The target is the C-terminal domain of an SbtR-like transcriptional regulator from Actinomycetes, and the binder is a 78-residue helical minibinder.

Target sequence: MAQDTPRQRLEAFVHGMIALQRDDPALNDAILRRYPDAAALVGVCDHSTKLGQTLVRDAHADGSLSPDFTADDLFSLLWLAGIASRDPHAPTGWQRVIERALEAGWTPPK

Starting binder sequence: SEILKEFRKYLREVLESGEYTEENIERLIELAEEIGDEEFLEKIREAYEKYEDNEKRIEAFVGALGEYQISQLEKEIQ

Predicted starting complex, target first:
């Protein structure tokens, strides 16, 4: 079984979640229609939230992710990606901006 | 997979049209059966049985699809 680092797992999570948001924009619309009150939005997002929190925690623990980059920062980036991927008028560079923000979260090698 | 892509496309079309017909529900269940994942199919069947209102069934199918896709990503990460 191949060994993955916490950084690799978190990168895969971010890229995978962005891909899901891009491939299924109707899912985003349906979530909003099903949960018009944000406080009721527990079921669908709970799994991805717990997974993201675990991945950030692991990356903090092994030192690859700066403690200044929080789980809230991660979910803020994913939320922005969800909005951007749904908008046909979104500037074309939004994914690069998100990737640069994540890149800034890694601890420098030296 | 190609079948999962077809399921997503069909579900999106039902949501956009608002045509919550029994025929559309049946087609989505057929696609879920063709995907071949027992856990996903169970969630789809549970959603169908829980509600008699087809609009609520479609909304529950969106939730089941979301959970399935996150579970698949989690398996890939591990």
């Amino acid at each position: 079984m191949a060994q993955d680092t916490p950084r690799q797992r978190l990168e895969a999570f971010v890229h995978g979640m962005i891909a899901l948001q891009r491939d299924d924009p109707a899912l985003n619309d349906a979530i909003l229609r099903r949960y018009p009150d944000a406080a009721a939005l527990v079921g669908v997002c709970d799994h991805s939230t717990k997974l993201g929190q675990t991945l950030v925690r692991d990356a903090h623990a092994d030192g690859s992710l700066s403690p200044d980059f929080t789980a809230d920062d991660l979910f803020s980036l994913l939320w922005l990606a969800g909005i951007a991927s749904r908008d046909p008028h979104a500037p074309t560079g939004w994914q690069r901006v998100i990737e640069r923000a994540l890149e800034a979260g890694w601890t420098p090698p030296k | 997979s190609e079948i999962l892509k077809e399921f997503r496309k069909y579900l999106r079309e039902v949501l956009e049209s608002g045509e919550y017909t029994e025929e559309n529900i049946e087609r989505l269940i057929e696609l879920a059966e063709e995907i071949g994942d027992e856990e996903f199919l169970e969630k789809i069947r549970e959603a169908y049985e829980k509600y008699e209102d087809n609009e609520k069934r479609i909304e529950a199918f969106v939730g089941a699809l979301g959970e399935y896709q996150i579970s698949q990503l989690e398996k890939e990460i591990q």

In the starting design, two binder helices do most of the work. On helix 1, Arg8 lies against the target's Asp24, Arg12 against Ala26 and Leu15 against Ala30. Helix 4 carries more of the contact. Its Glu67 and Glu74 both hydrogen-bond to the target's His47, and Glu74 also touches Leu51. Ile70 covers His47 and Ser48, Gln69 meets Leu20, Leu73 sits on Gly16 and Met17, and Ile77 rests among Arg9, Ala12 and Phe13. The target surface is thus mostly nonpolar helix, with a few polar and charged residues among the greasy ones. Every structure and every ranking here is computed; no binding measurement supports them.

The first variant carries Glu74→Ile, on helix 4, and is a poorer predicted binder, so the starting design remains the current lead. Glu74 hydrogen-bonds to the target's His47 and touches Leu51; Ile74 keeps only Leu51. The hydrogen bond from the binder's Glu67 to His47 disappears too. A likely reason is that isoleucine cannot replace glutamate's polar partnership with histidine.

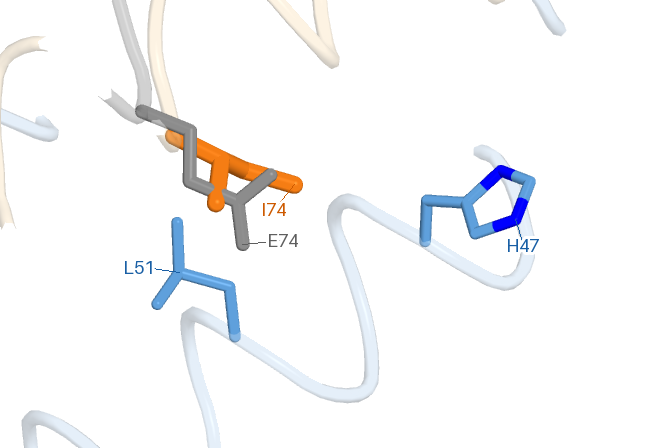
Glu74→Ile on the binder, with the target's His47 and Leu51; the old side chain is gray, the new one orange and the target residues blue. In every panel, a dashed line is a polar contact in that particular model; the discussion ignores those that don't recur across predictions.

Near the end of helix 4, the next variant makes the mutation Ile77→Glu. It is predicted to be neutral, and the lead stays as it is. Ile77 lies against the target's Arg9, Ala12 and Phe13. Glu77 keeps Ala12 and hydrogen-bonds to the backbone of Phe13, while the binder settles slightly differently on the target. Perhaps the new polar contact offsets the lost nonpolar ones.

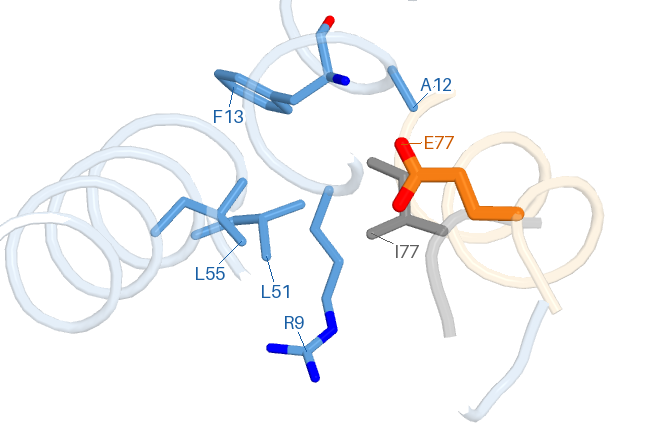
Ile77→Glu on the binder, with the target's Arg9, Ala12, Phe13, Leu51 and Leu55.

Two mutations come together next: Tyr20→Gln, in a loop, and Gln69→Met, on helix 4. The pair ranks level with the current lead, which is kept. Neither Tyr20 nor Gln20 holds a lasting contact with the target, and residue 69 touches the target's Leu20 before and after. With so little altered at either position, a level result is unsurprising, though the two effects cannot be separated.

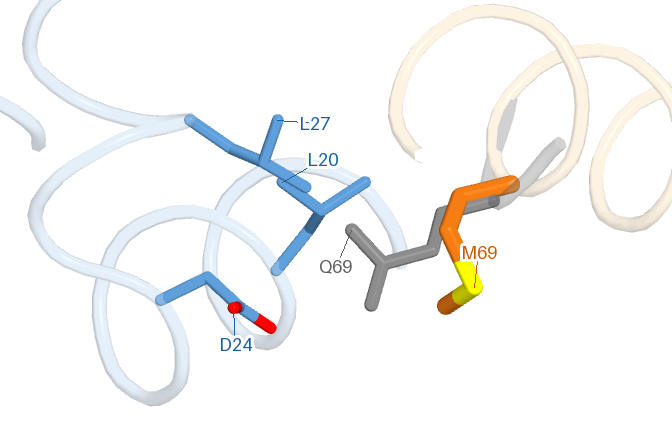
Gln69→Met on the binder, with the target's Leu20, Asp24 and Leu27.

The following variant joins Glu67→Ile to Leu73→Tyr, both on helix 4. Together they are computed to be unfavorable, and the lead is unchanged. Glu67 gives up its hydrogen bond to the target's His47, and Ile67 lies on Val44 instead. Residue 73 goes from touching Gly16 and Met17 to touching Gly16 alone. Lost polar pairing and a poorly accommodated tyrosine are both plausible causes, but this pair cannot apportion the blame.

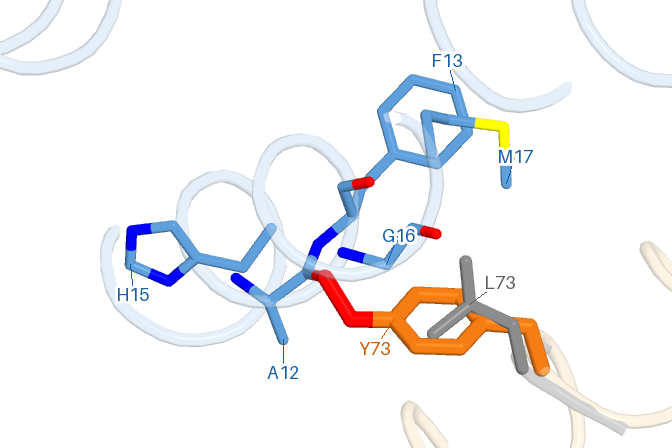
Leu73→Tyr, from the variant that also carries Glu67→Ile, with the target's Ala12, Phe13, His15, Gly16 and Met17.

Position 77 returns with Ile77→Pro. This variant ranks about level with the current lead and does not replace it. Pro77 leaves Arg9, Ala12 and Phe13 of the target and comes only marginally near Asp4, the binder shifts, and Glu67 loses its hydrogen bond to His47. New contacts form on helix 1, including salt bridges from the binder's Arg8 to Asp23 and Asp24. These may compensate, although the contacts do not settle the matter.

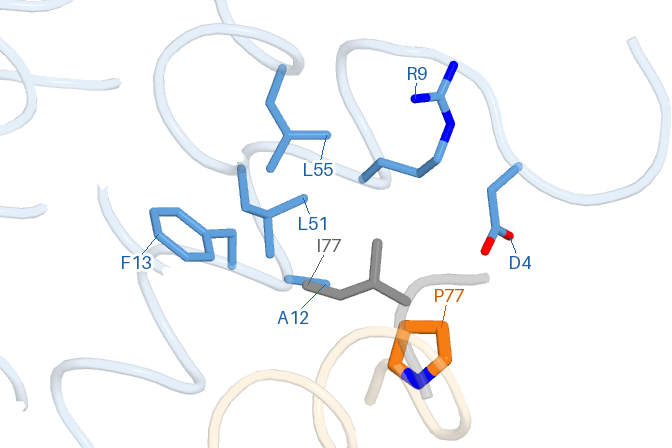
Ile77→Pro on the binder, with the target's Asp4, Arg9, Ala12, Phe13, Leu51 and Leu55.

Now Leu73→Tyr is made alone, and it is predicted to be deleterious; the lead stands. Tyr73 still touches the target's Gly16 and gains a hydrogen bond to that residue's backbone, but contact with Met17 is gone. The inference is that a bulky aromatic ring with a polar hydroxyl suits this nonpolar spot less well than leucine does, even with an added hydrogen bond.

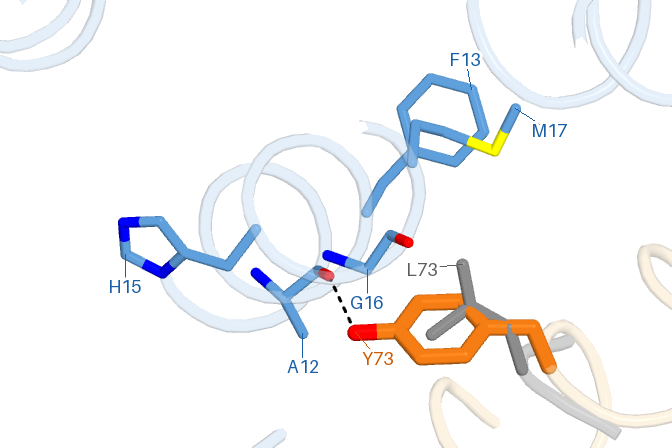
Leu73→Tyr as a single mutation, with the target's Ala12, Phe13, His15, Gly16 and Met17.

On helix 1, Leu15→Phe brings neither a predicted gain nor a loss, so the lead is retained. Leu15 sits on the target's Ala30, whereas Phe15 turns to Tyr35. One nonpolar contact is exchanged for another, which may be why the ranking holds.

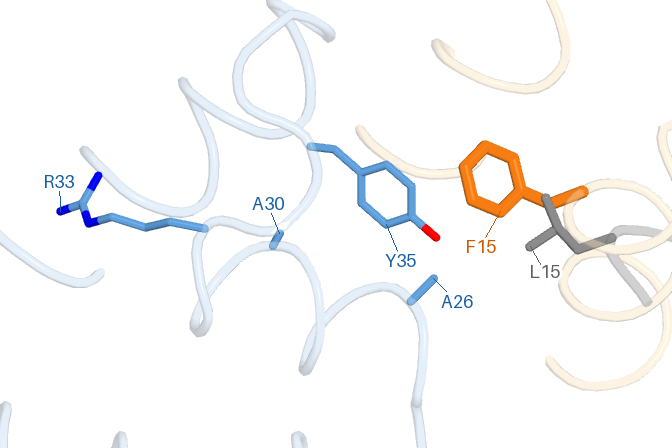
Leu15→Phe on the binder, with the target's Ala26, Ala30, Arg33 and Tyr35.

Another helix 4 pair follows, Glu59→Asp with Leu73→Asn. This variant ranks far lower, and the lead is kept. Glu59 has no lasting contact, yet Asp59 forms a salt bridge with the target's Arg34 and also meets Tyr35. Asn73 keeps Gly16 but loses Met17, and Glu67 no longer hydrogen-bonds to His47. Putting a polar amide on a nonpolar patch is a reasonable suspect, but the paired design leaves it unproven.

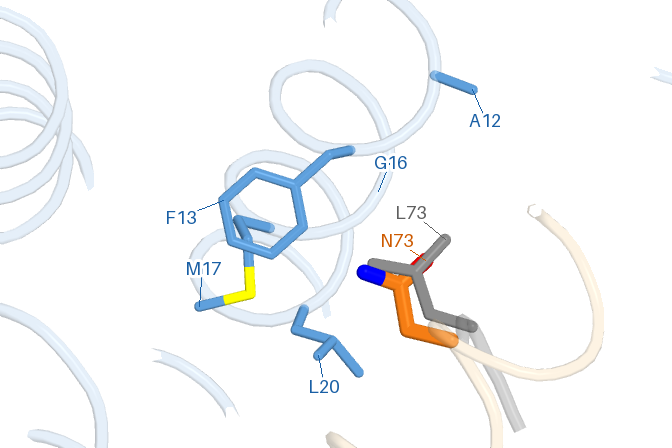
Leu73→Asn, from the variant that also carries Glu59→Asp, with the target's Ala12, Phe13, Gly16, Met17 and Leu20.

Gly66→Leu, in the middle of helix 4, is a better predicted binder and becomes the current lead. Gly66 only grazes the target's Leu27, and Leu66 only grazes Ile31 and Val42. Elsewhere, the binder's Arg8 gains a salt bridge with Asp23, Leu11 reaches Leu27 and Leu15 reaches Ile31. Those same three contacts also appear in the unfavorable Glu74→Ile variant, so they cannot explain the gain by themselves. Added nonpolar bulk facing a nonpolar region may help.

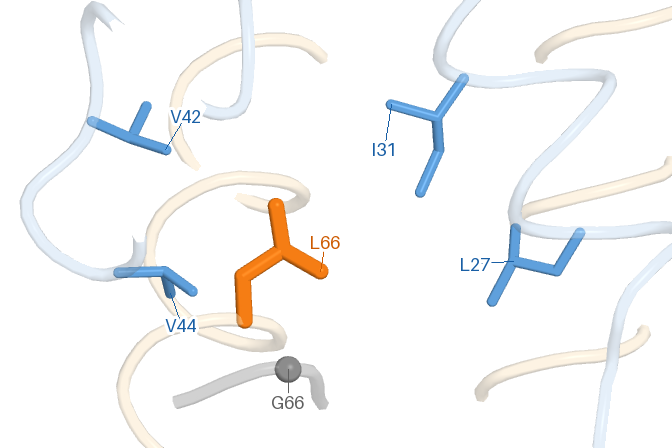
Gly66→Leu on the binder, with the target's Leu27, Ile31, Val42 and Val44.

Built on that lead, the next variant pairs Glu16→Leu on helix 1 with Leu73→Ile on helix 4. The combination is predicted to be neutral and is not carried forward. Glu16 skims the target's Ala30 and Arg34, while Leu16 sits firmly on Ala30. Ile73 keeps Leu73's contacts with Phe13, Gly16 and Met17 and adds Leu20. Leu15, however, loses Arg34. Swapping leucine for isoleucine preserves the nonpolar character at 73, consistent with the level outcome.

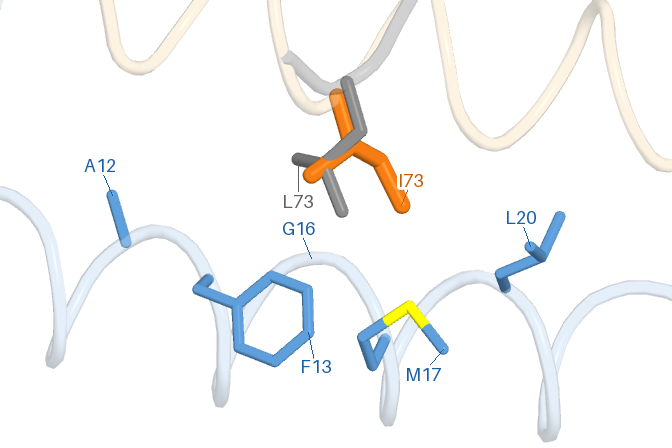
Leu73→Ile, from the variant that also carries Glu16→Leu, with the target's Ala12, Phe13, Gly16, Met17 and Leu20.

Ile25→Leu, on helix 2, leaves the predicted ranking essentially where it was, and the lead remains. Neither side chain has a lasting contact with the target. A swap between two similar nonpolar residues away from the interface gives little reason for change.

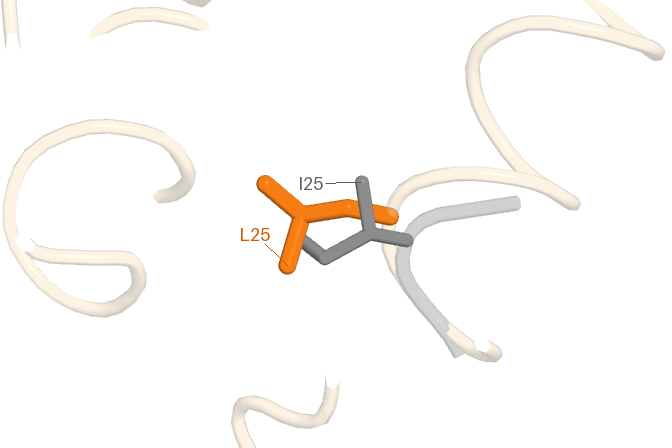
Ile25→Leu on the binder, where no target residue is close enough to be drawn.

At the helix 1 edge of the interface, Arg8→Met is predicted to be beneficial and becomes the current lead. Arg8 forms a salt bridge with the target's Asp23 and lies on Leu27; Met8 gives up the salt bridge, keeps Leu27 and touches Asp24. Some contacts from the binder's Leu73 and Ile77 are also lost. An uncharged, nonpolar side chain may simply suit Leu27 better, with the salt bridge worth less than it appears.

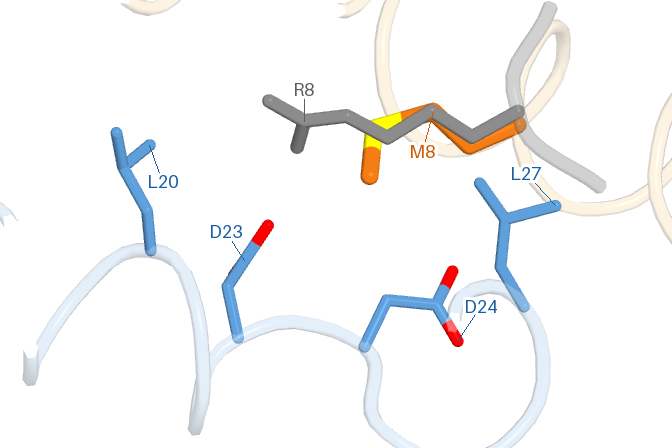
Arg8→Met on the binder, with the target's Leu20, Asp23, Asp24 and Leu27.

Ile58→Val, on helix 4, ranks about the same as the lead, which stays in place. Both side chains make only glancing contact with the target's Tyr35. Trimming a nonpolar side chain slightly at such a marginal contact plausibly costs little.

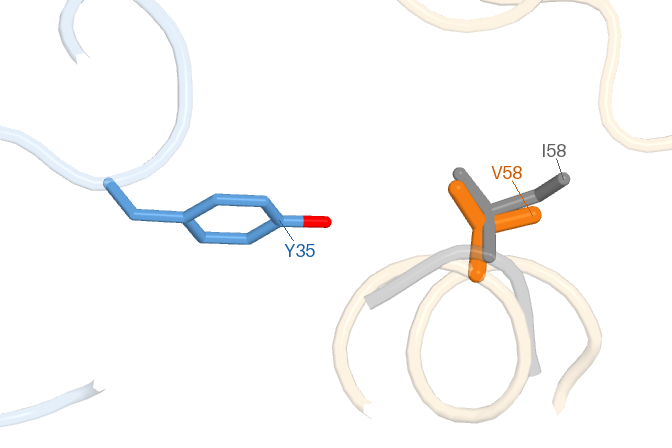
Ile58→Val on the binder, with the target's Tyr35.

Leu15→His revisits helix 1 and is a much poorer predicted binder; the lead is unchanged. In this lead, Leu15 touches the target's Ala30, Ile31, Arg34 and Tyr35, and its backbone hydrogen-bonds to Arg34. His15 keeps Ala30 and hydrogen-bonds to Arg33. The binder shifts, and its Met8, Leu11 and Arg12 all lose Leu27. A polar ring probably fits this largely nonpolar setting badly.

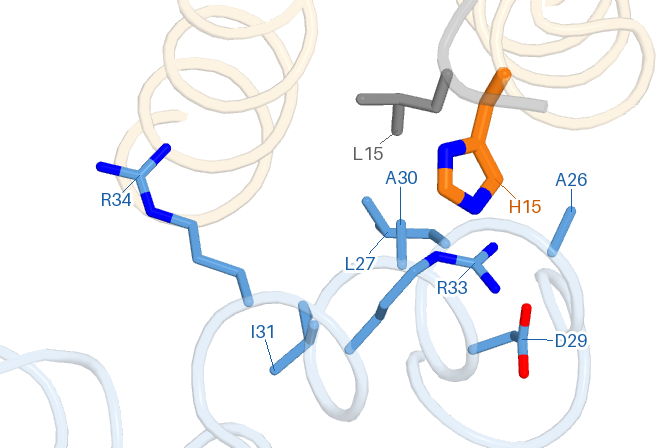
Leu15→His on the binder, with the target's Ala26, Leu27, Asp29, Ala30, Ile31, Arg33 and Arg34.

Helix 4 then takes Ile70→Leu and Glu76→Arg together. The pair is computed to be favorable and becomes the current lead. Leu70 keeps the target's His47 and Ser48 but loses Met17, and residue 76 merely skirts Gln3 either way. Elsewhere, the binder's Glu55 gains a salt bridge with Arg34. The contacts at the mutated positions do not account for the gain, and neither mutation can claim it alone.

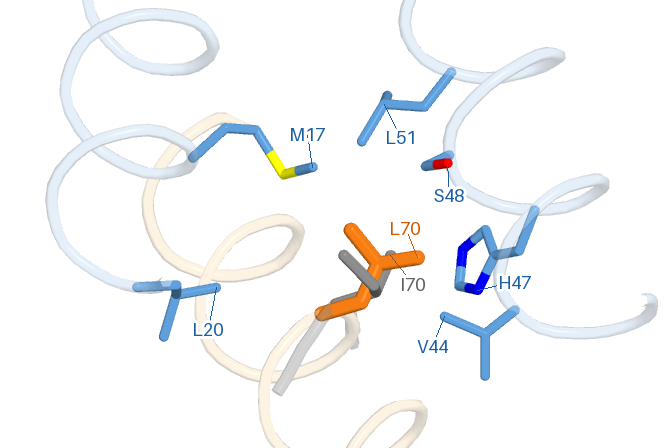
Ile70→Leu, from the variant that also carries Glu76→Arg, with the target's Met17, Leu20, Val44, His47, Ser48 and Leu51.

Leu70→Asn is then tried on this lead and ranks lower, so the lead is kept. Asn70 hydrogen-bonds to the target's Ser48 and touches Cys45, but loses His47, and Glu67's hydrogen bond to His47 goes as well. One new polar contact apparently does not repay the loss of a nonpolar side chain.

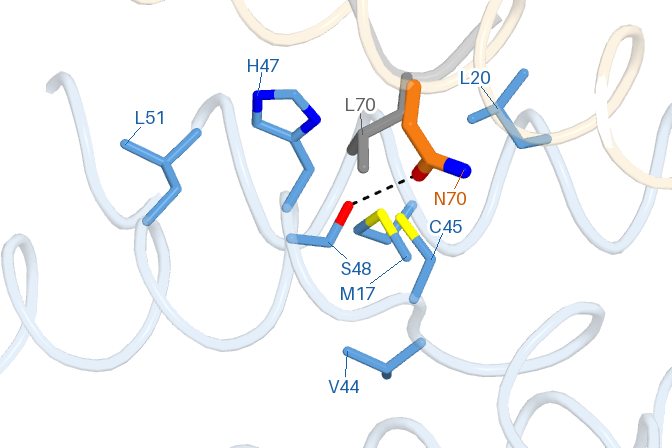
Leu70→Asn on the binder, with the target's Met17, Leu20, Val44, Cys45, His47, Ser48 and Leu51.

The best design overall is therefore the variant with Ile70→Leu and Glu76→Arg, which also carries Gly66→Leu and Arg8→Met. It ranks far higher than the starting design, and its interface is predicted with confidence.

Final binder sequence: SEILKEFMKYLREVLESGEYTEENIERLIELAEEIGDEEFLEKIREAYEKYEDNEKRIEAFVGALLEYQLSQLEKRIQ

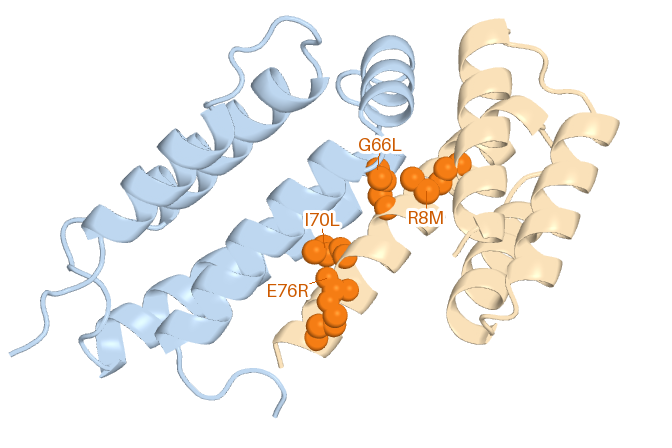
The whole final complex, target pale blue and binder pale orange, with the side chains that differ from the start as orange spheres.

What, then, does this target want? The predictions favor a nonpolar face on both binder helices, with a few well-placed polar residues. On helix 1, position 8 favors methionine over arginine beside the target's Leu27, and position 15 accepts leucine or phenylalanine but not histidine. On helix 4, position 66 favors leucine over glycine. Position 70 wants a nonpolar side chain near His47 and Ser48: asparagine is unfavorable, while leucine's edge over isoleucine is uncertain because it was tested alongside Glu76→Arg. Position 73, over Gly16 and Met17, suits leucine, and probably isoleucine, which was tested only in a pair. Tyrosine is unfavorable there, and asparagine is suspect.

Polar chemistry earns its place at His47. Glutamate at 74 is favored over isoleucine, and glutamate at 67 is worth keeping, though its replacement was tested only together with a harmful mutation. Position 77 looks tolerant, since glutamate and proline both rank level with isoleucine. The main things to avoid are polar replacements within the nonpolar patches and the loss of the glutamate facing His47. A new hydrogen bond or salt bridge is not, by itself, a sign of a better predicted binder.